Target, the TnpV protein of Gemmiger (possibly a single domain of it): MDSKLTAEQEKLAALIESDYALLKFGYYGQEYEFAVAERDPRLYRKMLKRPDYHQFIADKDKQYRHETSVMMAVLADMRGITPTTKQENESGWYKTMFSLKAETETFTRNSILHDVETDF

Starting nanobody: QVQLQESGGGLVQAGGSLRLSCTASGRTVEHLTLGWFRQAPGKEREFVATVRWSNGKTDYADSVKGRFTISRDNAKNTVYLQMNSLKPEDTAVYYCAAILSYGRPSVSSVDYWGQGTQVTVSS

Structure prediction before any mutation:
Amino acid sequence: MDSKLTAEQEKLAALIESDYALLKFGYYGQEYEFAVAERDPRLYRKMLKRPDYHQFIADKDKQYRHETSVMMAVLADMRGITPTTKQENESGWYKTMFSLKAETETFTRNSILHDVETDF
Amino acid sequence: QVQLQESGGGLVQAGGSLRLSCTASGRTVEHLTLGWFRQAPGKEREFVATVRWSNGKTDYADSVKGRFTISRDNAKNTVYLQMNSLKPEDTAVYYCAAILSYGRPSVSSVDYWGQGTQVTVSS
């Protein structure tokens, strides 16, 4: 039963997580705030009054960035994306990676919406 | 590529307790949200409980809140459903579910299903 990331998968996951920081992904903390406001503006105004508001949002952003990075690595592994496959077909590699990024961002947005429903 | 194996179903009297187990095997199973759905005869399959892989967040259907507890043993990639205060309306086939997405749990969001285990609660 192979339930853990292999050494190669861990290496790819770390590289993707680093690239995400360098690629200036959007601030998921802000997306969480927007989702709260869309659900109920009164909840959003209450959230703004939290004494720990800034740390609370920063922690949400950190959580979603981590989940996004791991999920992208998992999906890349399932689709056979490796540094070797990049050397063999660079344009195909990028096409797949952009598709994975879009898919992973959809998963993260769904997670934010679910959390907003169940956090309150 | 993911297999789910349920166990622990059976016959129990109303008010009793039962613990279901589900072991996930295959690639990347530690990064799947695991959970339970159930289907009573003549009814649609419905959400029961999930536990998120990343932070252990649990979610429950309103009909089981306070009576059922989901937990997860990451070392064994096993999810448990502790069912207490069982009622005849809890009678169903219980399905283990694995979900790649970590959004709202629904039948359509499930990527992998187990074969199911029968739970029967007699009055």

The site is largely helical, with nonpolar side chains lying beside acidic ones. CDR1 of the nanobody rests on target L5, V70 and V74, CDR2 faces target E67, D115 and D119, and CDR3 reaches target M71, F107 and E117. Numbering is sequential along each chain, not an antibody scheme. All structures and binding changes are computed, and none has been checked by experiment. Each round mutates the baseline, the best nanobody so far, and is compared with it.

Round 1 introduces S101G and Y112D, and the modelled interface improves. In CDR3, S101 packs against target F107, whereas glycine only grazes F107 and M71. Y112 brushes target M78, and aspartate makes no lasting contact. Elsewhere, binder T28 gains a hydrogen bond to target Q9, H31 shifts from target V70 to M71, and D59 settles against target H114. Binder R52 loses its hydrogen bond to target S111, and W53 leaves target V70. Since neither new residue adds contact, the benefit may come from a resettling of the loops. Both mutations enter the baseline.

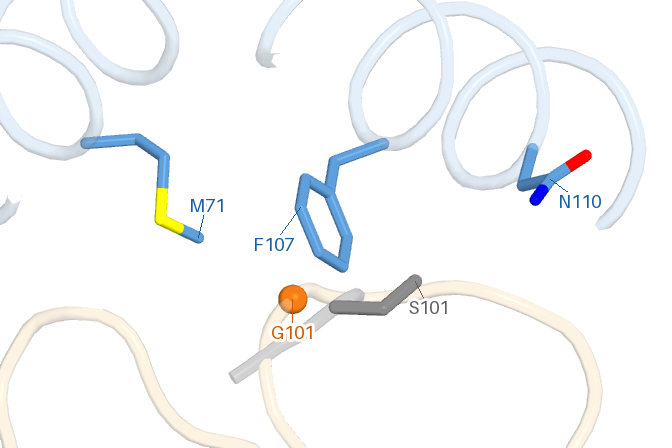
S101G beside target M71, F107 and N110, with the old side chain gray, the new one orange and target residues blue. Only one of the repeated predictions is pictured each time, with dashes for its possible hydrogen bonds; only those that persist from model to model count as bonds in the text.

Round 2 pairs D59G with L100G, for a large predicted loss. D59 in CDR2 hydrogen-bonds to target H114, and L100 in CDR3 covers target M71 and F107. Glycine can supply neither the carboxylate nor the nonpolar bulk, and it may also loosen the loops. The variant cannot be placed reliably on the target.

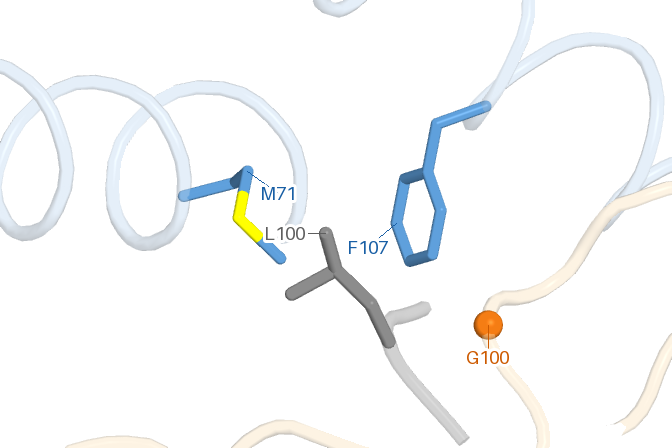
L100G with target M71 and F107.

In round 3, H31Y and Y102V are predicted to weaken binding sharply. H31 lies on target M71 and V74, while Y102 packs against target E67 and S111 and hydrogen-bonds through its backbone to S111 and H114. No dependable pose emerges. Tyrosine may be too long for position 31, or the short, branched valine may fail to replace a flat ring at 102.

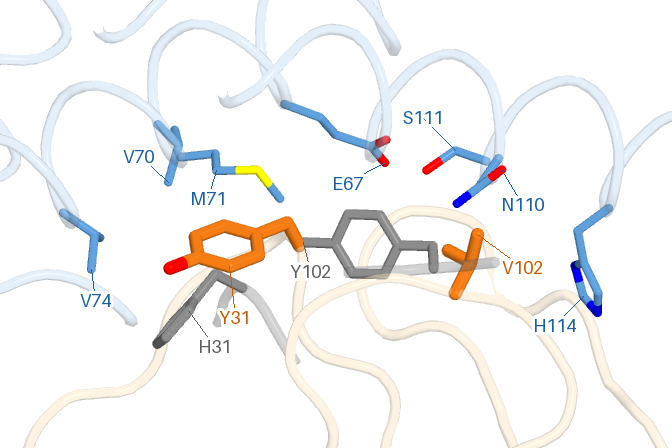
Y102V and H31Y among target E67, V70, M71, V74, S111 and H114.

With T28L and N55W in round 4, the modelled interface deteriorates severely. T28 in CDR1 touches target L5 and hydrogen-bonds to target Q9, a bond that a leucine side chain cannot make. N55 in CDR2 only skims target Q63 and E67, and tryptophan may fit this polar edge poorly. The pose is too uncertain to tell these causes apart.

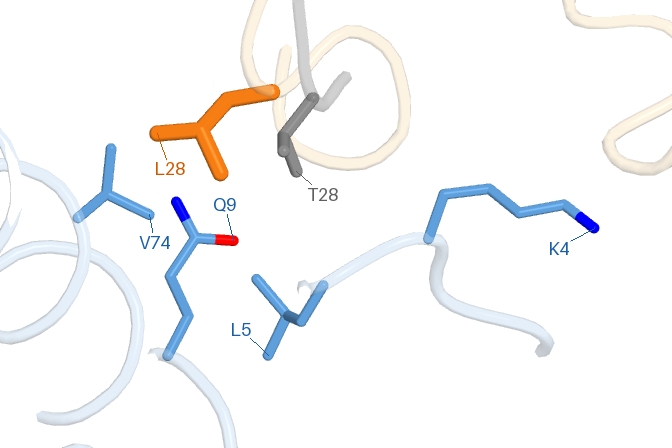
T28L, overlaid on the baseline pose, near target K4, L5, Q9 and V74.

Round 5 tests N55Y and G103R, and a large loss is predicted. Tyrosine puts an aromatic ring at the same polar edge. G103 in CDR3 makes a backbone hydrogen bond to target H114, which may depend on the close approach or backbone angles that glycine allows. The variant has no clear binding mode.

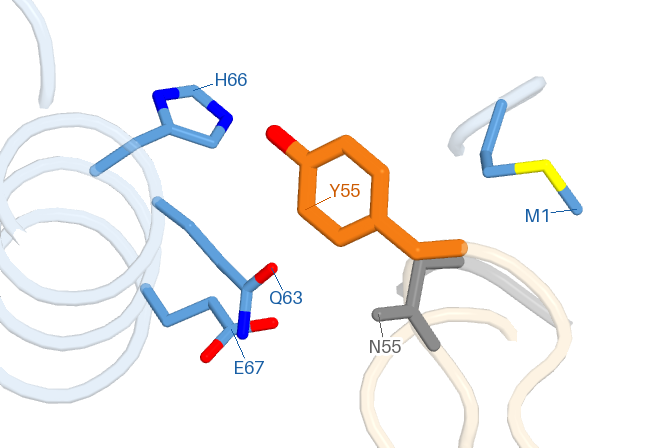
N55Y, overlaid on the baseline pose, near target M1, Q63, H66 and E67.

E30T and D59Q, in round 6, make the modelled interface much worse. E30 in CDR1 packs against target L5 and V70, a span that threonine may be too short to cover. Glutamine can still form hydrogen bonds, but it is neutral and longer than D59, so it may meet target H114 poorly. Neither idea can be checked, as the placement is unreliable.

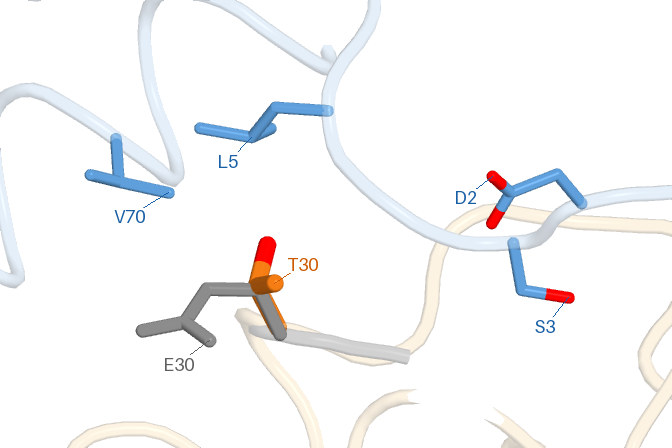
E30T with target D2, S3, L5 and V70.

Round 7 combines L34M and G101N, which are predicted to weaken binding greatly and leave no trustworthy pose. L34 in CDR1 has no persistent target contact, so any effect there is probably indirect. Asparagine adds a polar side chain where G101 sits beside the nonpolar target M71 and F107, and it may crowd them.

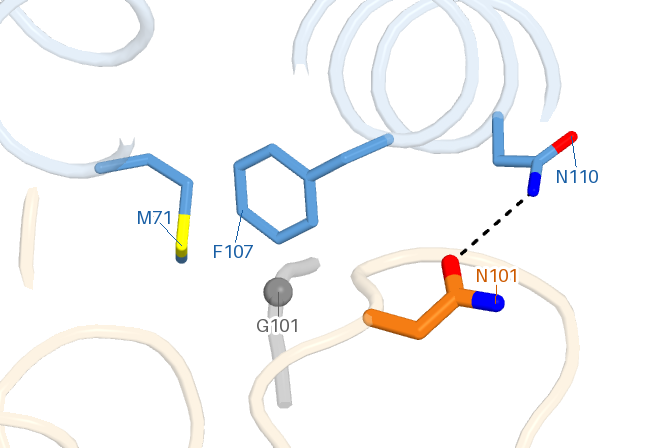
G101N next to target M71, F107 and N110.

For E30G and R104Y in round 8, the result is a steep predicted loss. Glycine removes the side chain that rests on target L5 and V70. R104 in CDR3 forms a salt bridge with target E117, which neutral tyrosine cannot preserve. Either loss could explain why the model finds no convincing complex.

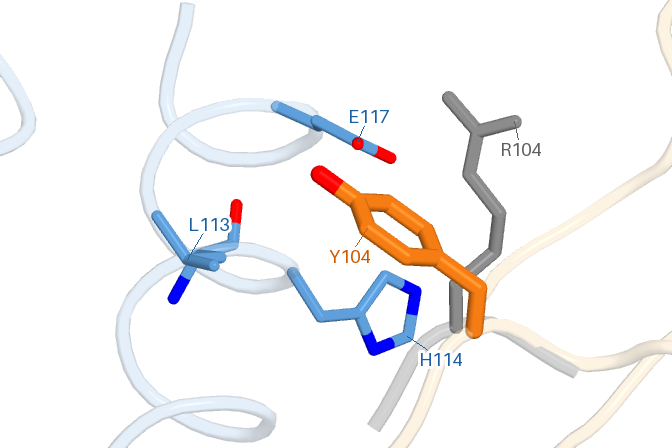
R104Y, overlaid on the baseline pose, near target L113, H114 and E117.

Round 9 makes G101E and R104D, and the modelled interface deteriorates badly, with no credible pose. Glutamate brings a charge next to target M71 and F107, while aspartate replaces the partner of target E117 with a like charge. The cost of burying one carboxylate and repulsion of the other are both plausible causes.

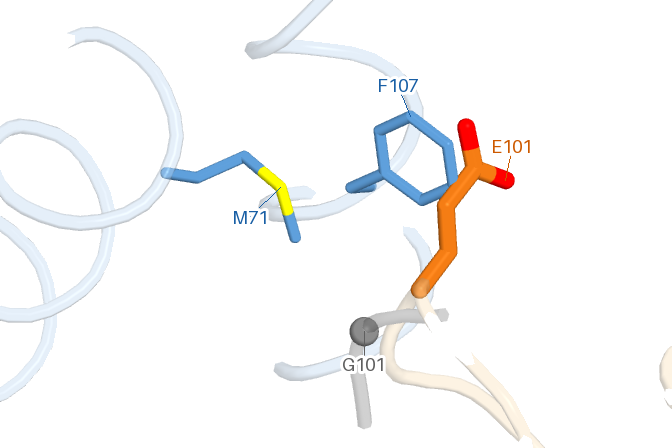
G101E, overlaid on the baseline pose, beside target M71 and F107.

In round 10, R52K and G101D give a large predicted loss. R52 in CDR2 forms salt bridges with target E67 and D115. Lysine keeps the charge but lacks the broad guanidinium group that may be needed to span them. Aspartate again places an acid by target M71 and F107, and the nanobody's position becomes uncertain.

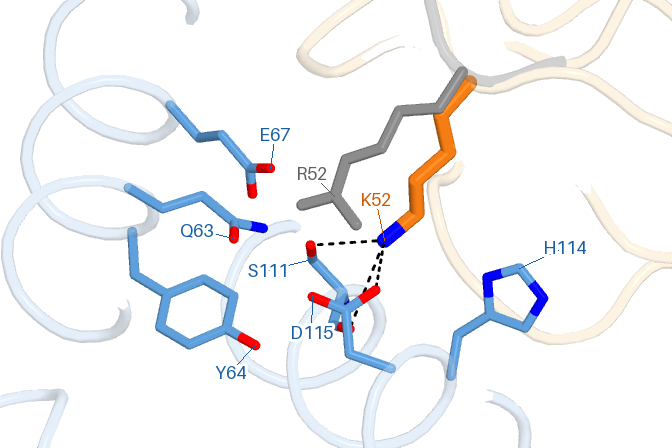
R52K with target Q63, Y64, E67, S111, H114 and D115.

Round 11 brings L100I and Y102H, which are predicted to strengthen binding. Isoleucine covers target M71 and F107 as leucine does. Histidine retains the packing on target E67 and S111 and the backbone hydrogen bond to H114, though not the one to S111. Binder R52 now packs against target E67 as S54 ceases to, and binder K57 comes close to the like charge of target K60. A smaller polar ring may suit the neighborhood of target E67, but the contacts do not clearly explain the gain or assign it to either mutation. Both are carried forward.

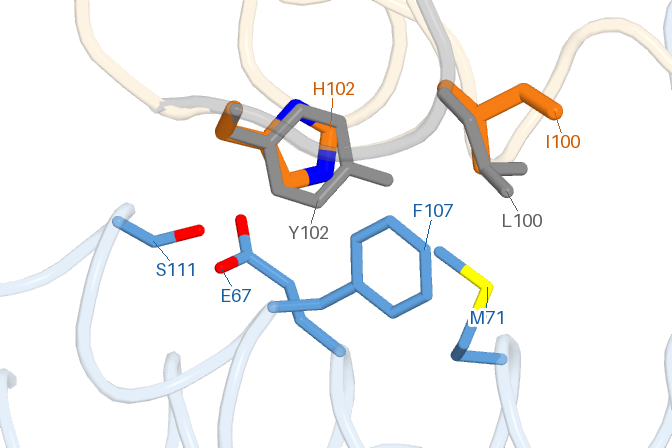
Y102H and L100I against target E67, M71, F107 and S111.

Against this baseline, E30L and N55P in round 12 are predicted to weaken binding markedly. Leucine might be expected to suit target L5 and V70, but it changes the shape of E30 and removes its charge. Proline restricts the CDR2 backbone near target Q63 and E67 and could distort the loop. No well-defined pose remains.

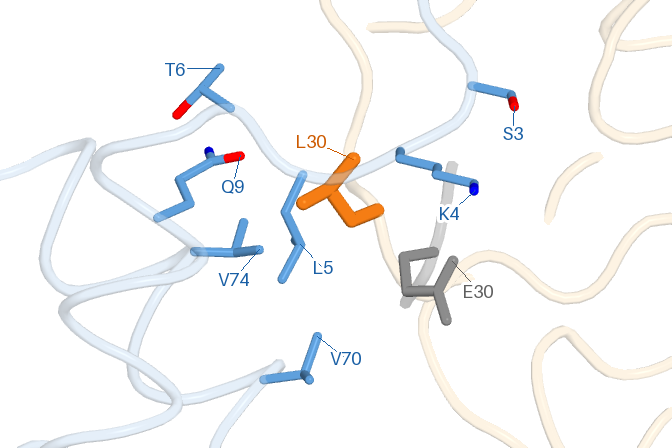
E30L, overlaid on the baseline pose, near target S3, K4, L5, Q9, V70 and V74.

Round 13 applies T28N and K57Y, and the modelled interface worsens drastically, leaving the pose unresolved. Asparagine remains polar but may not reproduce the fit of T28 to target L5 and Q9. K57 in CDR2 forms salt bridges with target D115 and D119 and a hydrogen bond to T118. Tyrosine gives up the salt bridges, which may outweigh any relief from repulsion by target K60.

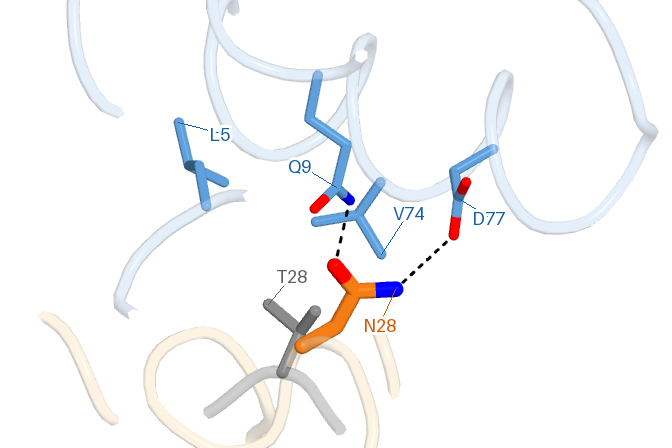
T28N with target L5, Q9, V74 and D77.

A large predicted loss follows from E30L and K57N in round 14. Leucine again replaces the glutamate lying on target L5 and V70, and asparagine has neither the reach nor the charge of K57 for target D115 and D119. The complex is poorly defined. Because E30L never appears alone, its own contribution is unknown.

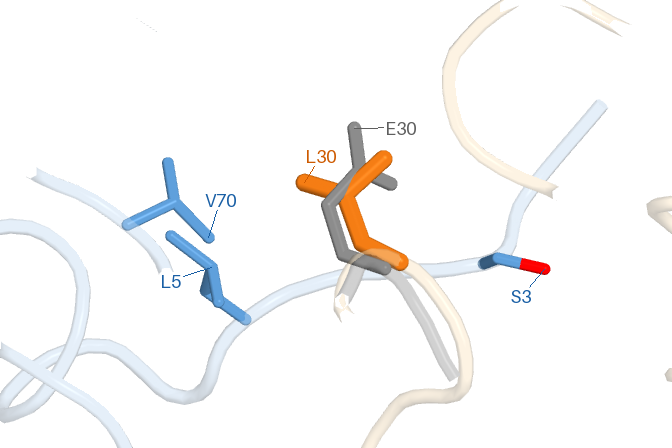
E30L beside target S3, L5 and V70.

In round 15, with N55F and D59L, the modelled interface deteriorates heavily and no reliable arrangement is found. Phenylalanine is wholly nonpolar beside target Q63 and E67. Leucine might keep the packing of D59 on target H114 and T118, but not its hydrogen bond to H114. This polar surface may offer little reward for added hydrophobicity.

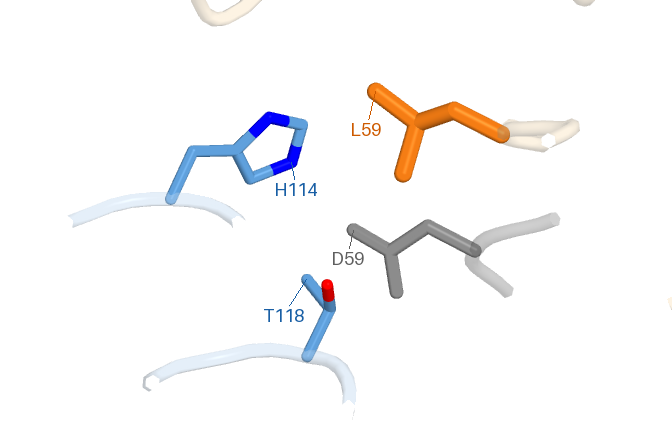
D59L with target H114 and T118.

Round 16 joins R52K with H102Y, and binding is predicted to weaken substantially, without a settled pose. Tyrosine restores a residue that packs on target E67 and S111 in earlier baselines, though there it accompanies L100. Suspicion therefore falls more on lysine, which may not bridge target E67 and D115 as R52 does, but its effect is not isolated.

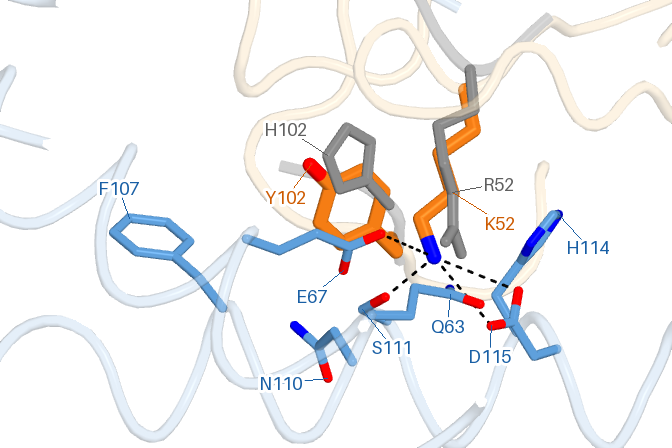
R52K and H102Y among target Q63, E67, F107, S111, H114 and D115.

The best design is the round 11 nanobody, carrying L100I, S101G, Y102H and Y112D: QVQLQESGGGLVQAGGSLRLSCTASGRTVEHLTLGWFRQAPGKEREFVATVRWSNGKTDYADSVKGRFTISRDNAKNTVYLQMNSLKPEDTAVYYCAAIIGHGRPSVSSVDDWGQGTQVTVSS

It shows a large predicted gain over the start, and its interface is modelled with moderate confidence. Binder V29 and framework N77 also contact target S3.

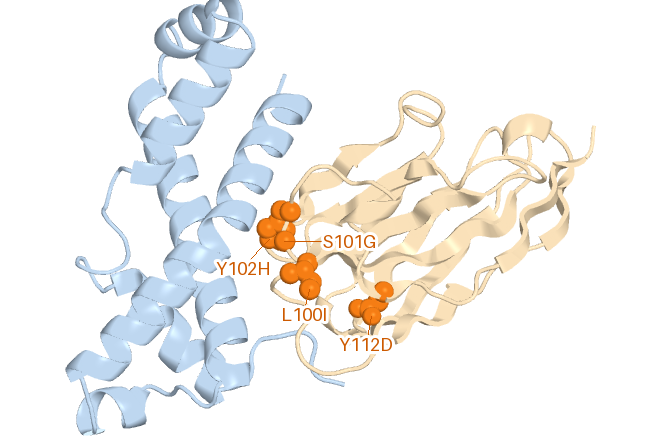
The final complex, with the target pale blue, the nanobody pale orange and side chains that differ from the start as orange spheres.

Because the mutations come in pairs, preferences at single positions remain inferences. The predictions favor positive side chains facing the target's acids: R52 for E67 and D115, K57 for D115 and D119, and R104 for E117. Target H114 is held by the carboxylate of binder D59 and the backbone of H102 and G103. Target M71 and F107 suit a branched nonpolar residue at binder position 100 with glycine at 101, and target E67 and S111 suit a ring at 102, histidine in the best design. In CDR1, the predictions favor keeping T28, E30 and H31 against target L5, Q9, V70, M71 and V74. They disfavor variants that remove salt bridges, swap R52 for lysine, replace D59, put an amide or acid at 101, or place an aromatic residue or proline at 55.